The target is 30S ribosomal protein S9 from Archaea, a component of the small ribosomal subunit. Its binding site is a mostly helical surface that mixes charged and hydrophobic side chains, and the binder is a 118-residue nanobody.

Target sequence: MILTKGKRKEAVARAKLVKGNGIIKISGVSVELIKPVEIRELILEPVNFSNITKEIASSSNIYVNVKGGGASGQAQAARNAIAKAIAAAANSDIVRKAYMRYDRTLLIDDVRQVEPKKFLGPKARARFQTSYR

Starting nanobody: EVQLVESGGGLVQAGGSLRLSCAASGSSFSSNPLRWYRQAPGKQRELVASISYEGVTLYVDSVKGRFTISRDNAENTLYLQMNSLKPEDTAVYYCWDDDNPSFDDKYWGQGTQVTVSS

Predicted starting complex, target first:
Amino acid sequence: MILTKGKRKEAVARAKLVKGNGIIKISGVSVELIKPVEIRELILEPVNFSNITKEIASSSNIYVNVKGGGASGQAQAARNAIAKAIAAAANSDIVRKAYMRYDRTLLIDDVRQVEPKKFLGPKARARFQTSYR
Amino acid sequence: EVQLVESGGGLVQAGGSLRLSCAASGSSFSSNPLRWYRQAPGKQRELVASISYEGVTLYVDSVKGRFTISRDNAENTLYLQMNSLKPEDTAVYYCWDDDNPSFDDKYWGQGTQVTVSS
Repeated sequence: MILTKGKRKEAVARAKLVKGNGIIKISGVSVELIKPVEIRELILEPVNFSNITKEIASSSNIYVNVKGGGASGQAQAARNAIAKAIAAAANSDIVRKAYMRYDRTLLIDDVRQVEPKKFLGPKARARFQTSYR
Repeated sequence: EVQLVESGGGLVQAGGSLRLSCAASGSSFSSNPLRWYRQAPGKQRELVASISYEGVTLYVDSVKGRFTISRDNAENTLYLQMNSLKPEDTAVYYCWDDDNPSFDDKYWGQGTQVTVSS
């Protein structure tokens, strides 16, 4: 059993991944019933990402509980929690590395959007160089 | 009000090719993934392909090997090269920037019509 947490602004998603036959539910609703289609496709992106991720998802059941935020934020939080669960279920770093190269928000909470945009001065952020972090 | 401008659509015979382009009017594309969607008559809009800022691509199975998504970050332009076109590819094609806060209608462009005759 794998437990993960995804976050997007105010939205929080908690995923449980167990052995199964490909069931995916978001707050009790089958992901196939979610509307609009763009939201459903966004949530399923980590599932449909590669043959490896499809295989992991098809042999698993993934249950996600979302709360907070709006519909788009909840979808991003669910996407993040599912991606973390699939990456953890993989036996190697191949999935995690592929997700990171494609879109870092699949595995990393988007906390930079909640940081205050204050009078730090334009050079404080522009001159912070972390070339090897 | 319209932020994205798609172009390059047209009428072609099955097996033909088209190249779609997309530019953002009055603004630049973000560093988030960019996508192509399509909407056939009477159907919901569906994902076709996506590309990250670093050039990593994803395709839906029905277009793999036939379509190539690309982006030119310096020219702020997104492309979709469509080869071996089939009648089921007939749709209005839309580009999309993942930086948009929602899928509200105001964020979509006019699209470009692709019609593939048998």

The site includes the target's helical residues V37, E38, E41, E45, R101 and Y102, along with loop residues F49 and D103. Nanobody positions are numbered sequentially, not by an antibody scheme. All structures and outcomes are computed, with each verdict resting on a predicted interface score rather than an experiment. Each mutant is built on and compared with the working design, the best one so far.

The combination of N32→G in CDR1 with Y53→I and T57→A in CDR2 is predicted to be beneficial, and it becomes the working design. None of these positions holds a steady target contact before or after. The pose shifts, perhaps through altered loop shape, but the contacts do not explain the gain or single out one replacement.

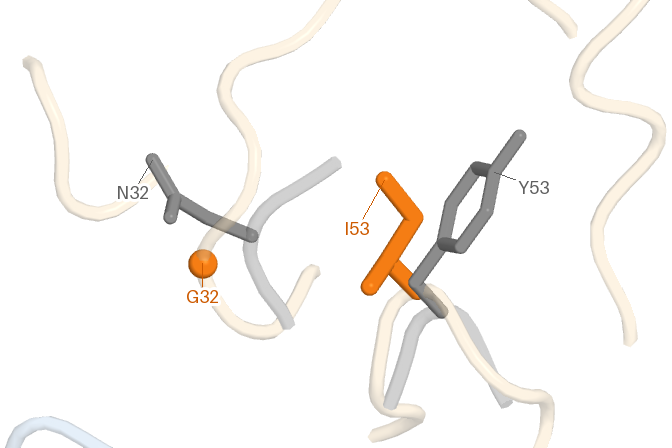
Binder N32→G and Y53→I, with old side chains gray and new ones orange; target residues, blue in close-ups, are too distant to appear here. Only one of the repeated predictions is pictured each time, with dashes for its possible hydrogen bonds; the description keeps to bonds found in a majority of the models.

With S50→L in CDR2 and S102→T in CDR3, computed binding goes down sharply. Binder S50 lightly contacts target E45 and Y102, while binder S102 grazes target S72. The mutant cannot be placed reliably on the target. Leucine may crowd a tight space, though its effect cannot be separated from that of the threonine.

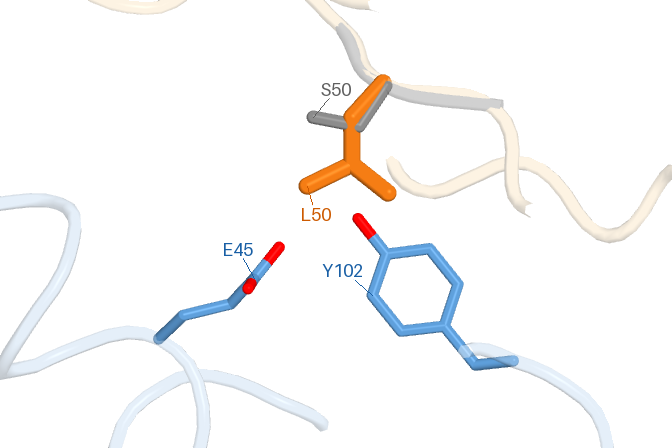
Binder S50→L overlaid on the working design's pose, near target E45 and Y102.

S50→G alone is computed to be highly unfavorable. Glycine removes the small hydroxyl side chain beside target E45 and Y102, and no dependable complex is predicted. Even this light contact may matter, or glycine may loosen the start of CDR2.

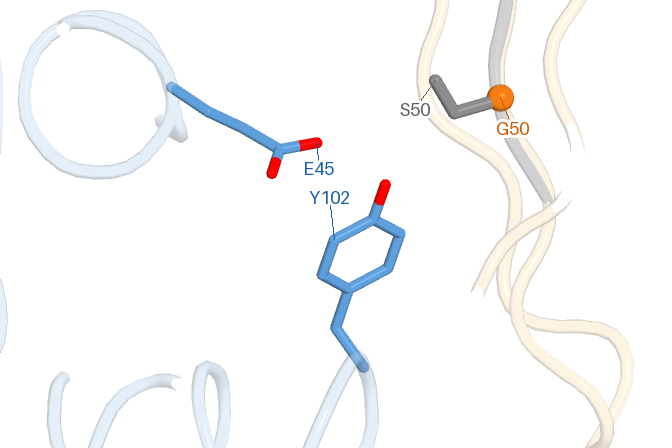
Binder S50→G overlaid on the working design's pose, near target E45 and Y102.

The CDR1 mutant R35→S is expected to be a much weaker binder. Binder R35 forms a salt bridge with target E45, despite lying near the positive target R79. Serine has neither the charge nor the reach for that pairing, which probably explains why the binding mode becomes uncertain.

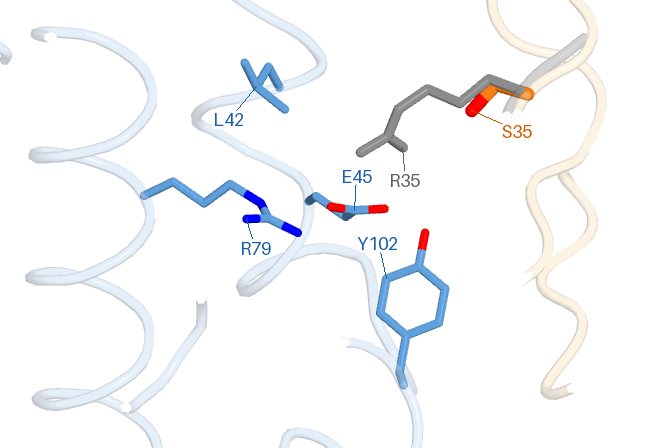
Binder R35→S superimposed on the working design's pose, among target L42, E45, R79 and Y102.

A mutant carrying R35→W, L58→E in CDR2 and S102→G is far inferior by the score. It gives up the salt bridge to target E45, puts a charge where leucine rests against target F49 and Y102, and removes the side chain near target S72. No trustworthy pose results, and the loss cannot be divided among the replacements.

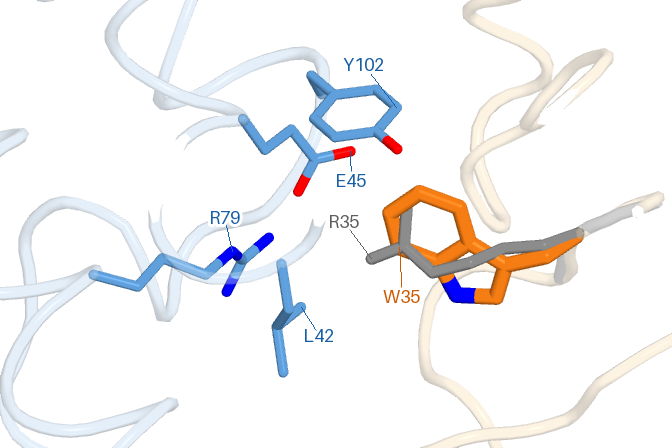
Binder R35→W superimposed on the working design's pose, among target L42, E45, R79 and Y102.

In CDR3, D98→E with F103→Y is predicted to be strongly deleterious. Binder D98 brushes target L42 and Q76, and binder F103 lies against target E38 and I39. Both replacements are conservative, yet the mutant's placement is unresolved. The extra length or the added hydroxyl may be hard to accommodate.

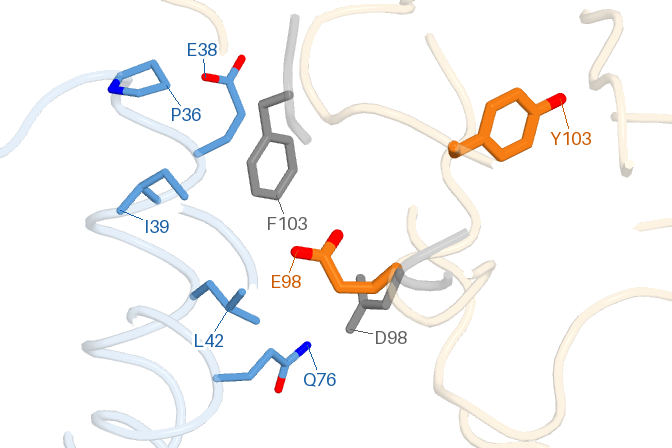
Binder D98→E and F103→Y modelled on the working design's pose, with target E38, I39, L42 and Q76.

Under R35→Y, computed binding goes down steeply. Tyrosine can donate a hydrogen bond but cannot reproduce arginine's salt bridge with target E45, and no convincing pose emerges. Since a small and a large neutral residue both fare badly, the positive charge is probably important.

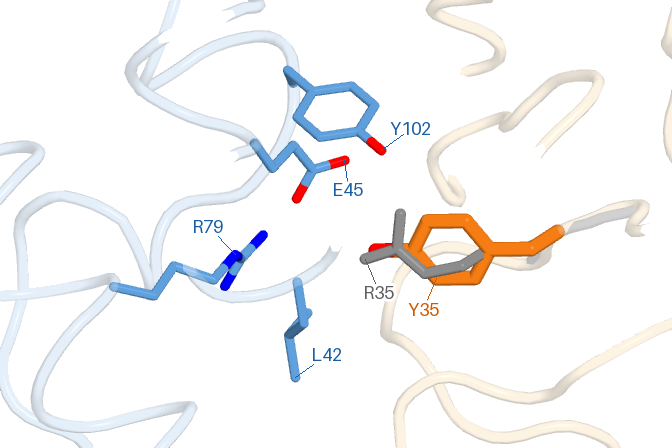
Binder R35→Y overlaid on the working design's pose, with target L42, E45, R79 and Y102.

The CDR1 replacement P33→G is computed to be very unfavorable. The proline ring sits against target Y102 and D103 and restricts the loop's backbone. Glycine offers neither that surface nor that rigidity, and either loss could explain the poorly defined complex.

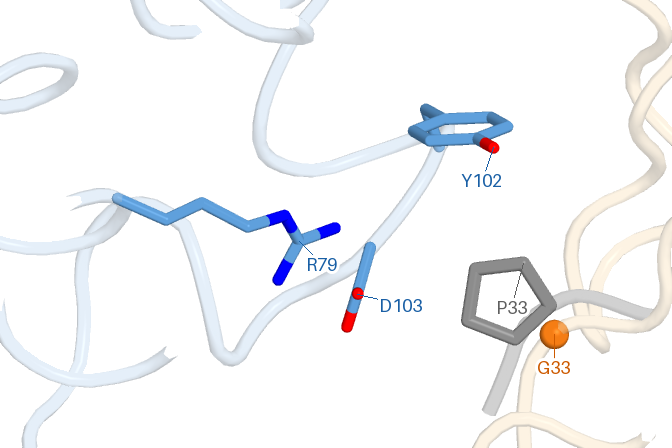
Binder P33→G modelled on the working design's pose, beside target R79, Y102 and D103.

Combining E54→D and the reversion A57→T in CDR2 with P101→D in CDR3 is predicted to be strongly deleterious. In a shifted pose, binder position 54 gains a slight contact with target R101, while position 57 still has no steady partner. Where the proline only skimmed target S72, binder D101 makes a backbone hydrogen bond with it and a salt bridge with target K9. These added contacts do not account for the decline.

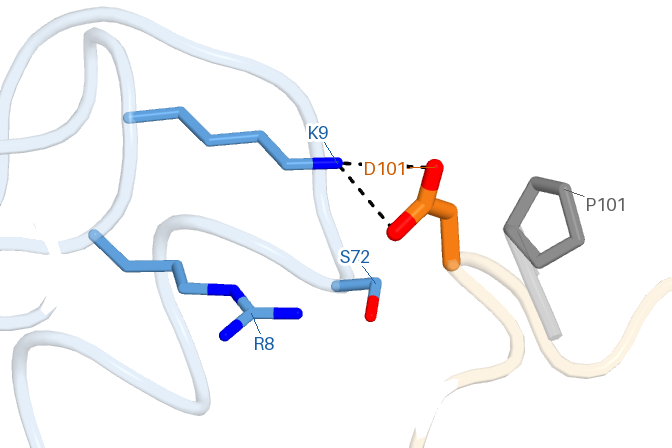
Binder P101→D near target R8, K9 and S72, with the previous binder overlaid on the new pose.

Pairing R35→Y with F103→R is expected to give a much weaker binder. The mutant lacks both the arginine that pairs with target E45 and the ring that meets target E38 and I39, and its docking is uncertain. R35→Y already fares badly alone, so this says little about F103→R.

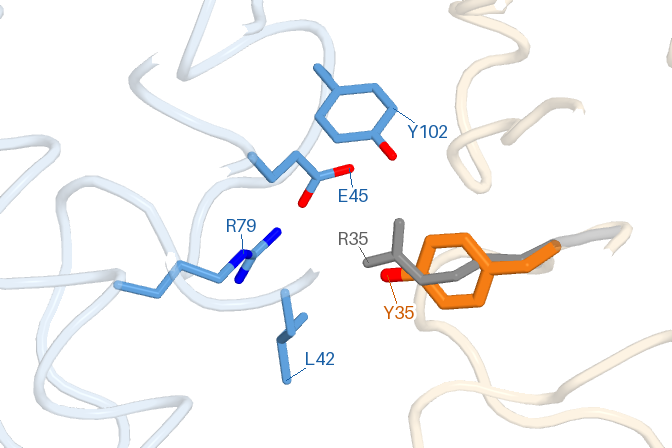
Binder R35→Y from the double mutant, set on the working design's pose near target L42, E45, R79 and Y102.

S52→F in CDR2 is far inferior by the score. The binder's serine fits closely against target Y102, whereas the mutant has no reliable pose. A phenyl ring is probably too bulky for this spot.

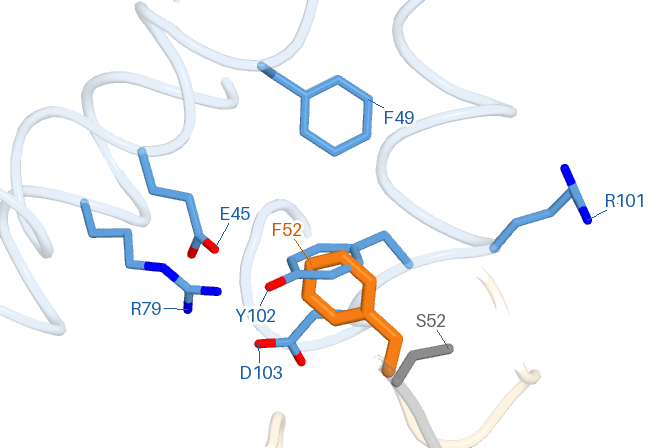
Binder S52→F overlaid on the working design's pose, with target residues including F49, R101, Y102 and D103.

Together, L58→V and F103→Y are computed to be unfavorable. The pose shifts, and the shorter valine keeps leucine's contact with target Y102 but no longer reaches target F49. Binder Y103 lies against target E38 and I39, as the phenylalanine does. The lost hydrophobic contact is a plausible cause, although neither replacement is tested alone.

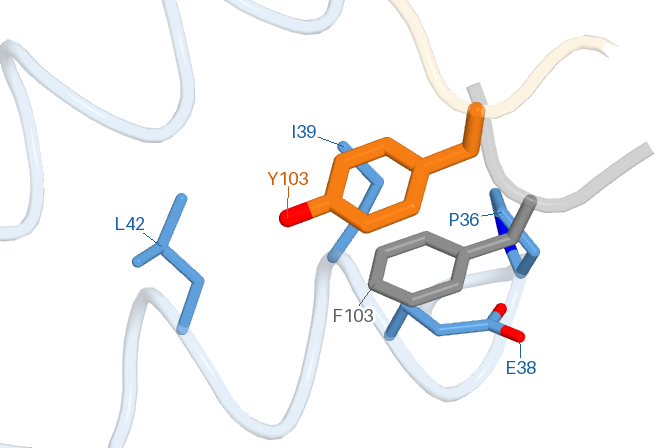
Binder F103→Y beside target P36, E38, I39 and L42.

For S52→T, computed binding goes down by a wide margin. Threonine keeps the hydroxyl and adds only a methyl group beside target Y102, yet the complex is ill defined. Taken with the S52→F result, this suggests very little spare room.

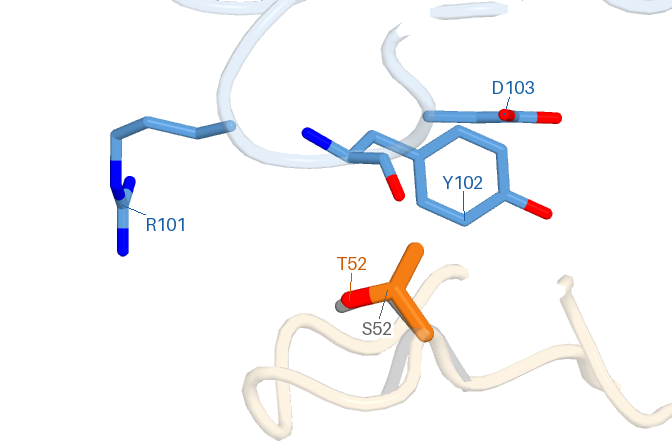
Binder S52→T overlaid on the working design's pose, near target R101, Y102 and D103.

S102→N in CDR3 is far superior by the score and becomes the working design. The serine grazes target S72, but the asparagine has no steady target partner. As the pose shifts, the binder's framework residues Y37 and R45 settle against target V37, and binder L47 trades a backbone hydrogen bond with target E41 for packing against it. Binder Q44 leaves target V37, and binder R45 loses its salt bridge with target E38. The gain therefore seems indirect, perhaps arising from a better seating of the framework.

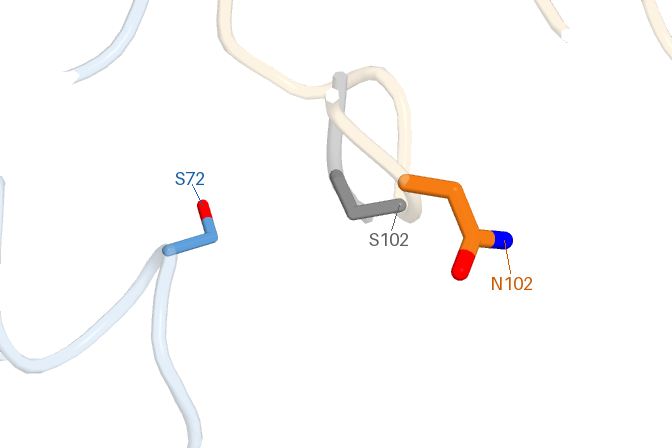
Binder S102→N near target S72.

The CDR2 replacement I51→L is predicted to be highly deleterious. Neither side chain contacts the target steadily, but the pose moves. Binder Y37 and R45 come away from target V37 and binder W96 from target E38, while the salt bridge between binder R45 and target E38 returns. Isoleucine may support the binder's shape from within, and the restored salt bridge apparently does not make up for the lost packing.

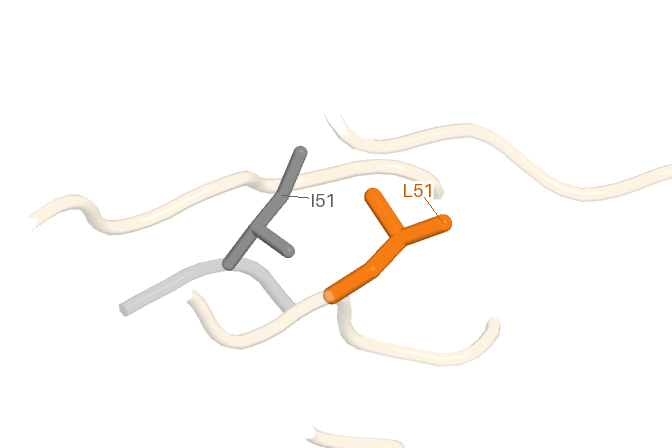
Binder I51→L, with no target residue near enough to be drawn.

With P101→D and F103→R in CDR3, computed binding goes up, and this mutant becomes the working design. Neither position has a steady target contact beforehand. In the shifted pose, binder D101 forms a salt bridge with target K9, binder D99 gains a hydrogen bond to target Q76, and binder R103 has no regular partner. The new polar contacts may explain the gain, but neither replacement is isolated. The same salt bridge appears in the much poorer mutant with E54→D and A57→T, so its value probably depends on the surrounding sequence.

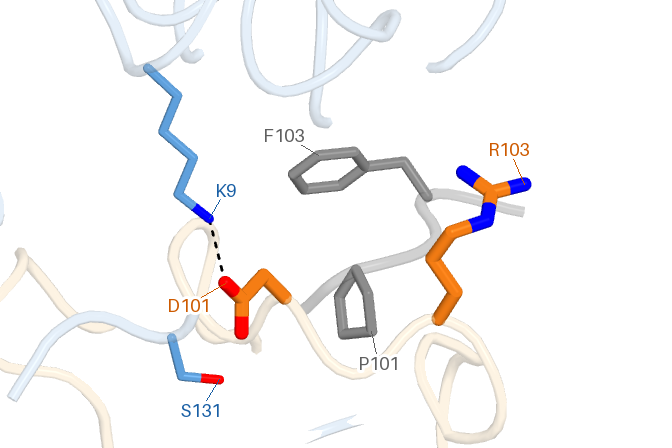
Binder P101→D and F103→R with target K9 and S131, with the previous binder overlaid on the new pose.

This last mutant is the best design overall, carrying N32→G, Y53→I, T57→A, P101→D, S102→N and F103→R. It is expected to be a much stronger binder than the starting nanobody, and its interface is predicted with confidence.

Final nanobody: EVQLVESGGGLVQAGGSLRLSCAASGSSFSSGPLRWYRQAPGKQRELVASISIEGVALYVDSVKGRFTISRDNAENTLYLQMNSLKPEDTAVYYCWDDDNDNRDDKYWGQGTQVTVSS

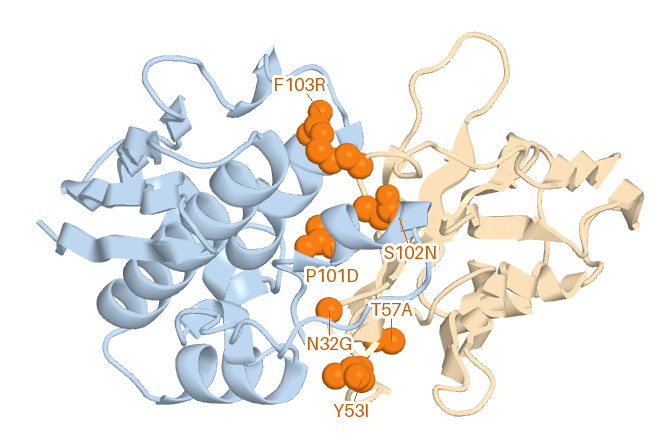
The whole final complex, with the target pale blue, the binder pale orange and the side chains that differ from the start as orange spheres.

For this target, the predictions favor a binder with arginine at position 35 to pair with target E45, and a close fit around target Y102. That fit comes from binder P33, a small serine at 52, and hydrophobic V56 and L58, the leucine being long enough to reach target F49 as well. Binder Y37, R45, L47, W96 and W108 supply large side chains that cover target V37, E38 and E41. In CDR3, acidic D99 and D101 complement target R8 and K9, and asparagine is favored over serine at binder position 102 even without a steady contact.

The predictions argue against neutral residues at binder position 35, glycine at 33 or 50, added bulk at 52, and leucine at 51. Shortening or charging binder L58 and lengthening binder D98 also look risky, though that evidence comes only from combined replacements. Conservative replacements can be costly here, and an extra salt bridge does not by itself ensure better computed binding.